Antibody Fv changes against a Staphylococcus aureus EIIA domain

The binder covered a largely hydrophobic patch of strands and loops, with histidines to one side and charged residues around the rim. This surface belonged to the PTS EIIA type-1 domain of the glucoside-specific EIICBA component of the Staphylococcus aureus PTS system.

Target sequence: DQVFAGKMMGDGVGFIPEKGEIVAPFDGTVKTIFPTKHAIGLESESGVEVLIHIGIDTVKLNGEGFESLINVDEKVTQGQPLMKVNLAYLKAHAPSIVTPMIITN

Starting Fv: VH: QVQLQQSGPRLVRPSQTLSLTCAISGDSISKSFRSWSWIRQSPSRGLEWLGRTLYLFEPYDDYAVSVKSRITVNPDTSRNQFTLQLNSVTPEDTALYYCARGPEGVVFFGNVFAYWGQGTLVTVSS VL: QSALTQPASVSGSPGQSITISCTGTSSDGGKMTGVSWYQQHPDKAPKVLLYEAKKLLSGVSSRFSGSKSGNTASLTISGLQAEDQADYHCSSEFGDQPLVFGGGTKLTVL

The predicted pose of the binder on its target:
Amino acid sequence: DQVFAGKMMGDGVGFIPEKGEIVAPFDGTVKTIFPTKHAIGLESESGVEVLIHIGIDTVKLNGEGFESLINVDEKVTQGQPLMKVNLAYLKAHAPSIVTPMIITN
Amino acid sequence: QVQLQQSGPRLVRPSQTLSLTCAISGDSISKSFRSWSWIRQSPSRGLEWLGRTLYLFEPYDDYAVSVKSRITVNPDTSRNQFTLQLNSVTPEDTALYYCARGPEGVVFFGNVFAYWGQGTLVTVSS
Amino acid sequence: QSALTQPASVSGSPGQSITISCTGTSSDGGKMTGVSWYQQHPDKAPKVLLYEAKKLLSGVSSRFSGSKSGNTASLTISGLQAEDQADYHCSSEFGDQPLVFGGGTKLTVL
Repeated sequence: DQVFAGKMMGDGVGFIPEKGEIVAPFDGTVKTIFPTKHAIGLESESGVEVLIHIGIDTVKLNGEGFESLINVDEKVTQGQPLMKVNLAYLKAHAPSIVTPMIITN
Repeated sequence: QVQLQQSGPRLVRPSQTLSLTCAISGDSISKSFRSWSWIRQSPSRGLEWLGRTLYLFEPYDDYAVSVKSRITVNPDTSRNQFTLQLNSVTPEDTALYYCARGPEGVVFFGNVFAYWGQGTLVTVSS
Repeated sequence: QSALTQPASVSGSPGQSITISCTGTSSDGGKMTGVSWYQQHPDKAPKVLLYEAKKLLSGVSSRFSGSKSGNTASLTISGLQAEDQADYHCSSEFGDQPLVFGGGTKLTVL
């Protein structure tokens, strides 16, 4: 049960994924997926841009532990799974699984 | 506003390393959600994107396939600049070299380059 | 040369409309994503006009418009003016290339 328990505030919020999935926080469009899959950019229907950075120092995992469920330019609905995340792997190889969610505009 | 100022040699011998520097004012190399690229232009090949560096909680680099084995783009946070190093140059590397800042926001991996350096014409010849 | 093909030149008279194409070709079925268009006057760096195929950058004249269908993007310039004489470049993510520019198109205003 992936829950965005935090709330968006100014520069963003951090959350801890409980169930190896990152889900869409709103209806919108996928704008970017990092080649290393640790970060996803979205734009809401109202034009709010959000970047989700999965874990800390996770670019160094070079895509290991991540499986994308979406493509760039795909429309998504709130709650739709975007990325499968191997939480055990991330906990073992990254300093934190805290996942910042930042408004970029 | 954002300005990019290039420096570096204009003549490089074949097999040597081409090194150029791009100094940034009005922005910071260490800020997230923007990228810093090198792009070159020649009459025979047109515009070619070479590579970029960016910071998103951590440094990240990405390079064009054609030069990936020879290129490094390095940020320098202390001097607020970034550099291009292109190893083992040949005359085919003769070009006008630009640095450029990519887009801001969630699409910072995009190809919207609104800020460009003044250009440096580099000749590779013996 | 480039995976993005543009005509080498186009021409038009003041007041007319012209269209410049940018077509991605790839044996592996690559797709163009994030198309941008640039105007470049002699001895100047390129200036971005459009992004995401059809979105105008702030401050750019609405005489410039863009579209994309499949792997072909188009830049249309309506109401041609003398200052539109320049080189025009498209760019896109394409295939295994993170960022590719087209070969460029020289526009002559007659």

All structures and binding effects were predicted by computation, and none was measured. Binder residues carry H: or L: for the heavy or light chain, and target residues have no prefix. Numbering is sequential along each chain and follows no antibody scheme. Each mutant was made from, and compared with, the best design so far, called the working design.

1. H:V106→I was predicted to be deleterious. The CDR-H3 valine had rested against K31, G41, E49 and L51, with backbone hydrogen bonds to E49 and T104. Isoleucine may have crowded this site, but the mutant could not be placed reliably enough to tell. The starting Fv remained the working design.

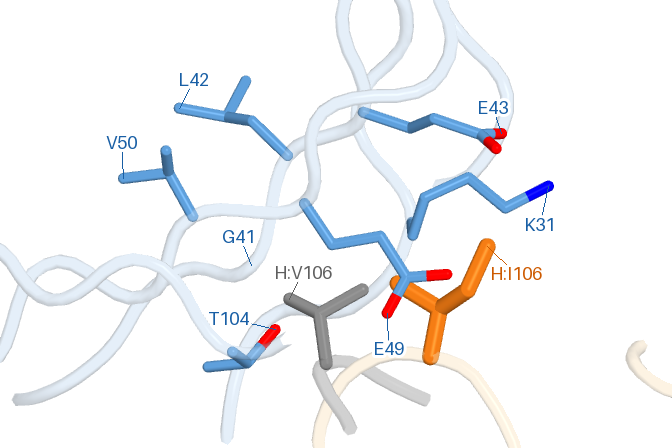
H:V106→I, with the old side chain in gray, the new one in orange and target residues, including K31, G41, E49 and T104, in blue. These views use one predicted model apiece and draw its polar contacts as dashes; only those that persist from model to model count as bonds in the text.

2. Predicted affinity fell with H:L54→Y and L:T33→N, and neither was kept. H:L54 in CDR-H2 had touched F34, while L:T33 in CDR-L1 had touched V72. The modelled complex was too uncertain to reveal new contacts or show which change was responsible.

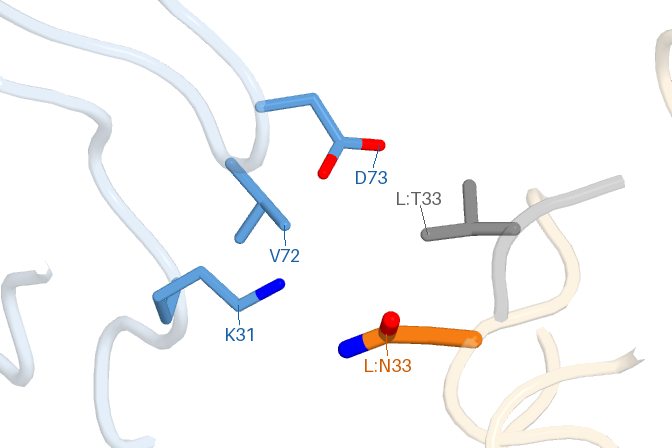
L:T33→N, shown with target K31, V72 and D73.

3. Together, H:F108→I and H:G110→R were predicted to boost binding greatly. H:F108 had lain against F34, whereas H:G110 had no stable contact. Neither new CDR-H3 residue held a consistent contact with the target in this model, so the contacts did not explain the gain. Both changes entered the working design.

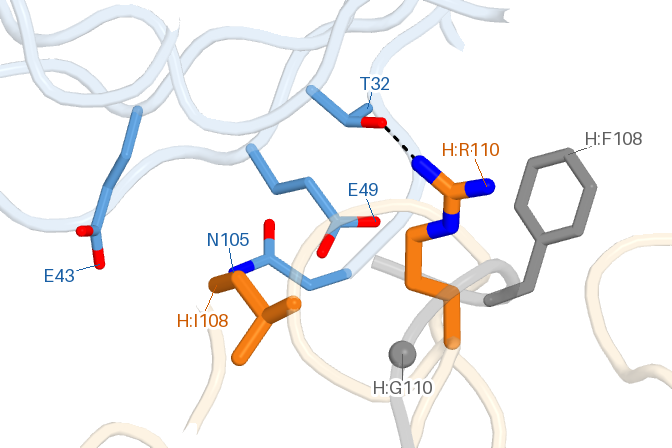
H:F108→I and H:G110→R, with the old binder overlaid on the new pose and target T32, E43, E49 and N105 drawn.

4. H:V107→M probably lowered predicted affinity and was not retained. Valine had packed against K31 and E49, but methionine only grazed K31. Elsewhere, contacts with P100 and I102 were lost, although hydrogen bonds to H38 and the K31 backbone appeared. A short, branched side chain may have settled on this rim more readily than a long, flexible one.

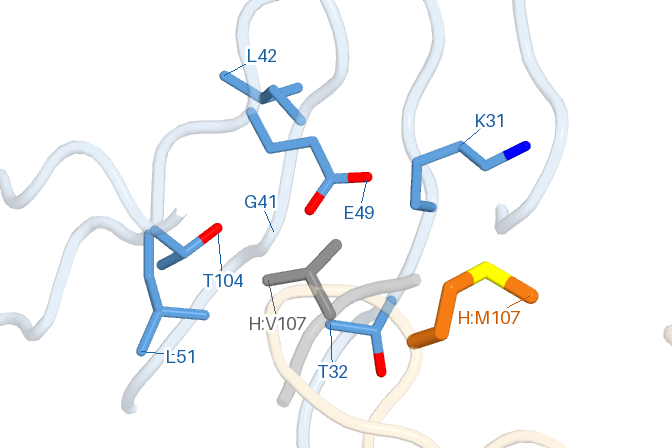
H:V107→M, shown with target residues including K31, E49 and L51.

5. The pair H:V106→L and H:V107→Y was predicted to diminish binding. Leucine reached K31, G41, E49 and L51, where the working design's valine only brushed E49. Tyrosine, however, kept little of H:V107's packing against K31 and E49, and the salt bridge from L:E52 to K31 disappeared. Those losses may have outweighed the leucine's gains, and the pair was dropped.

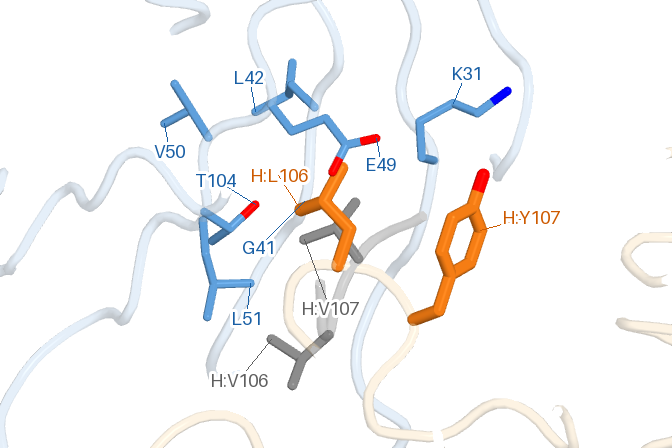
H:V106→L and H:V107→Y, with target residues including K31, G41, E49 and L51.

6. With H:E104→R and H:N111→G, predicted affinity rose, and both were carried forward. Neither original residue had engaged the target steadily, nor did the glycine, but arginine donated a hydrogen bond to the backbone of target T104, which a charged glutamate side chain could not do. Hydrogen bonds also formed from H:E58 to H38 and from H:R110 to the K31 backbone. These plausibly helped, though neither change was tested alone.

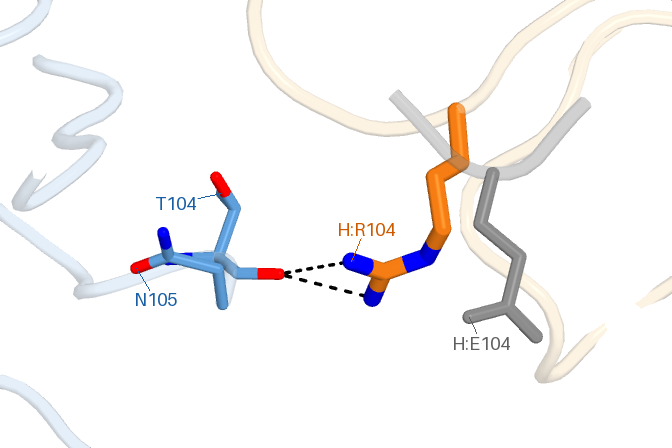
H:E104→R beside target T104 and N105, with the old binder overlaid on the new pose.

7. H:F33→L was predicted to be beneficial and joined the working design. By this stage the CDR-H1 phenylalanine contacted only T104, whereas leucine met both I102 and T104. H:L54 also regained F34 and H:L56 regained H53, although H:E58 lost its hydrogen bond to H38. The smaller hydrophobic side chain may have let CDR-H2 sit more snugly.

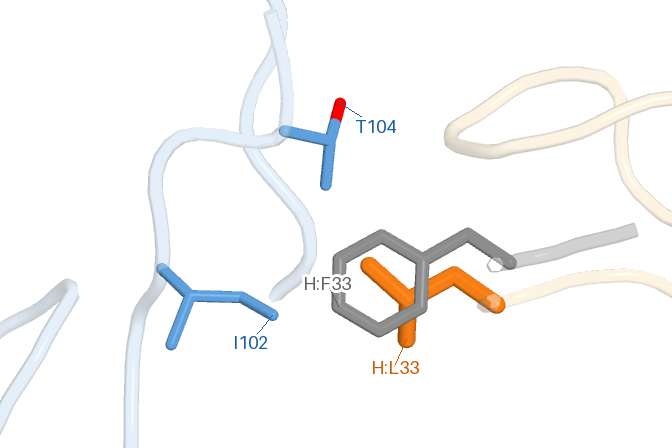
H:F33→L beside target I102 and T104.

8. Predicted affinity fell sharply with H:L56→G and H:V106→I, which were discarded. H:L56 had covered F34, L51 and H53, but glycine only skimmed G6 and K7 in a shifted pose, and H:F57 lost H53 and P100. Isoleucine stayed in roughly the valine's site. Removing a central hydrophobic side chain was a likely cause, though H:V106→I had also been unfavorable alone.

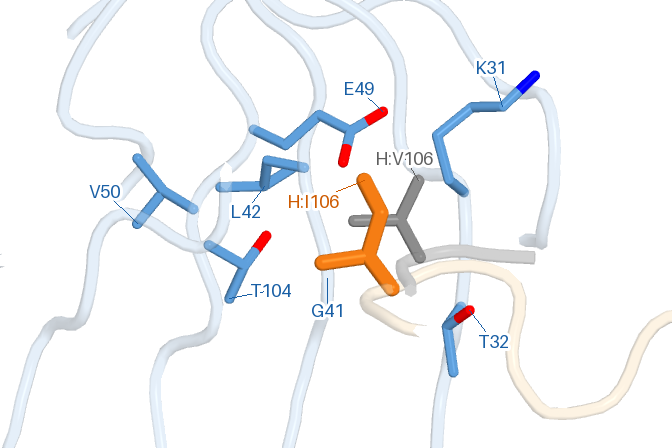
H:V106→I, with target residues including K31, T32, L42 and E49.

9. Combining H:F109→G with L:T33→N was predicted to be neutral, so the working design stood. The ring's packing against F34 and P35 gave way to faint contact with T32 and F34, while asparagine met V72 more fully than threonine had. Either the ring contributed little, or gains such as a hydrogen bond from the H:L56 backbone to H53 offset its removal.

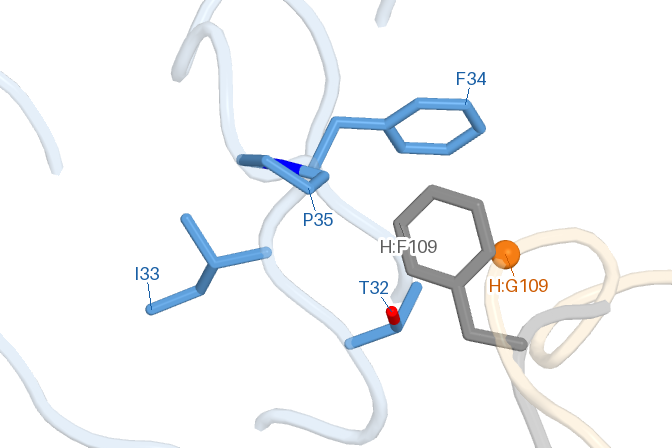
H:F109→G, shown with target T32, I33, F34 and P35.

10. H:P59→F with H:Y60→L was predicted to be deleterious, and both were left behind. Proline had lightly touched V59, and phenylalanine found no lasting partner. Tyrosine had spanned F34, P35, H38 and V59, of which leucine kept only F34 and V59. The broad aromatic ring probably covered this loop surface better.

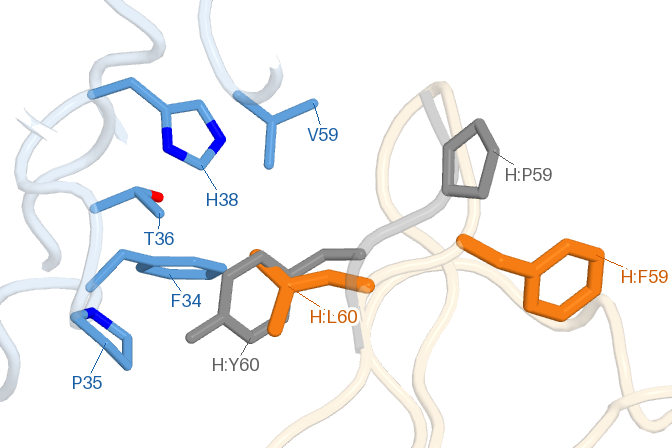
H:Y60→L and H:P59→F, with target F34, P35, T36, H38 and V59.

11. H:E58→Q and H:I108→Y were predicted to diminish binding severely and were rejected. Glutamate had hydrogen-bonded to H53 and the backbone of T58 and V59. Glutamine removed a negative charge near D57, but exchanged those bonds for one to the D57 backbone. H:I108, which by now rested on F34, became a tyrosine hydrogen-bonded to E43 and E49, and H:V106 lost K31. The broken glutamate network, rearranged CDR-H3 contacts or both could have accounted for the drop.

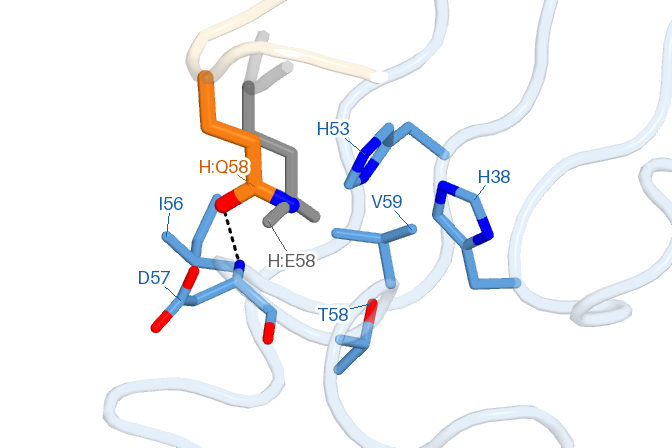
H:E58→Q, with target residues including H53, D57, T58 and V59.

12. Pairing H:V106→I with H:F109→G lowered predicted affinity, leaving the working design unchanged. Isoleucine added L42 and E43 to the valine's contacts, but glycine gave up F34 and P35, and H:L56 also lost F34. Mutants 1 and 9 together pointed toward isoleucine as the liability despite its wider reach, although uncovering F34 may have contributed.

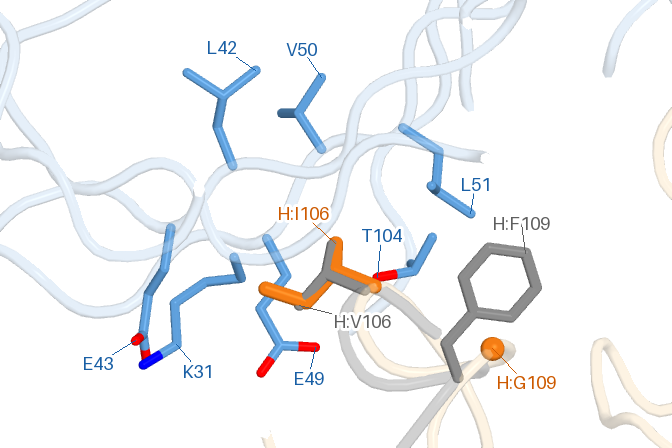
H:V106→I and H:F109→G, with target residues including K31, L42, E43 and E49.

13. H:L56→Y plus H:V106→R was predicted to be strongly deleterious and was not adopted. Tyrosine left F34, reached A39, I52 and I102, and hydrogen-bonded to the L51 backbone. Arginine formed salt bridges with E43 and E49 but lost the valine's contacts with V50 and L51. Burying bulky polar groups may have cost more than the new bonds returned, though the two effects could not be separated.

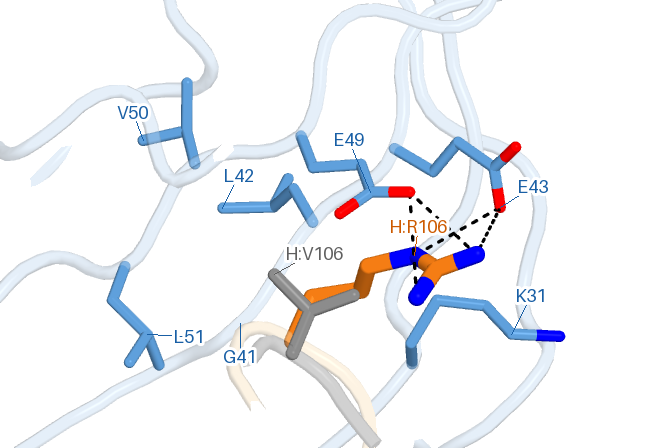
H:V106→R, with target residues including K31, E43, E49 and L51.

14. Predicted affinity was essentially unchanged by H:I29→V and L:E93→T, and neither was taken forward. Neither position engaged the target consistently before or after, which fitted a neutral result. A salt bridge appeared elsewhere, between L:D96 and K37, without a net predicted benefit.

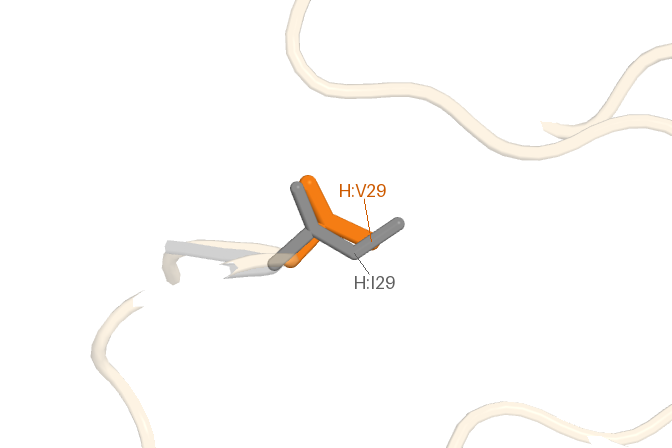
H:I29→V, with no target residue near enough to be drawn.

15. On its own, H:P59→F was predicted to be neutral, and the working design kept its proline. The slight contact with V59 vanished, and phenylalanine made no stable replacement. This tolerance suggested that H:Y60→L had driven the predicted loss in mutant 10.

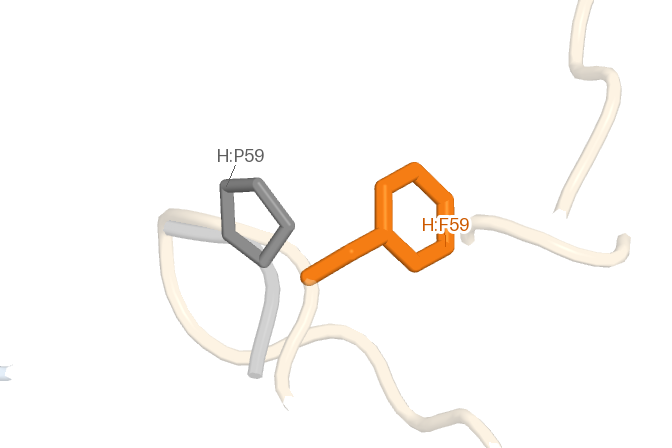
H:P59→F, with no target residue within drawing range.

The best design overall was mutant 7, which carried H:F33→L, H:E104→R, H:F108→I, H:G110→R and H:N111→G. It was predicted to bind far better than the starting Fv, and its interface was modelled with confidence.

Final Fv: VH: QVQLQQSGPRLVRPSQTLSLTCAISGDSISKSLRSWSWIRQSPSRGLEWLGRTLYLFEPYDDYAVSVKSRITVNPDTSRNQFTLQLNSVTPEDTALYYCARGPRGVVIFRGVFAYWGQGTLVTVSS VL: QSALTQPASVSGSPGQSITISCTGTSSDGGKMTGVSWYQQHPDKAPKVLLYEAKKLLSGVSSRFSGSKSGNTASLTISGLQAEDQADYHCSSEFGDQPLVFGGGTKLTVL

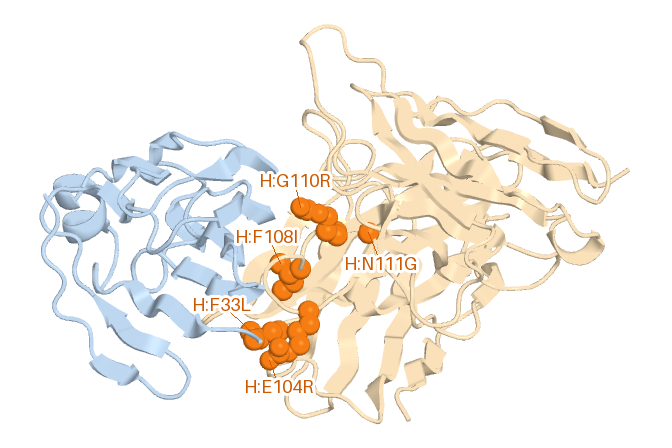
The whole final complex, with the target in pale blue, the binder in pale orange and side chains that differ from the start as orange spheres.

The predictions favored a heavy chain that laid hydrophobic side chains over F34, L51, H53 and I102. CDR-H2 supplied much of this cover, with leucine at H:56, supported by H:L54 and H:F57, and an aromatic tyrosine at H:60 extending to P35, H38 and V59. Leucine was preferred to phenylalanine at H:33, beside I102 and T104. Glutamate at H:58 appeared worth keeping for its hydrogen bonds to H53 and the T58 and V59 backbone, despite neighboring D57.

In CDR-H3, the predictions favored compact valines at H:106 and probably H:107, near K31 and E49. The beneficial pairs also supplied H:I108, which ended up against F34, and two arginines at the rim: H:R104 reached the T104 backbone, and H:R110 reached the K31 backbone and D73. The changes to avoid, mostly judged from paired mutants, were enlarging H:V106, replacing H:L56 with glycine or tyrosine, shrinking H:Y60 to leucine, and combining H:E58→Q with H:I108→Y or H:L54→Y with L:T33→N. Additional contacts, even salt bridges, did not by themselves ensure higher predicted affinity.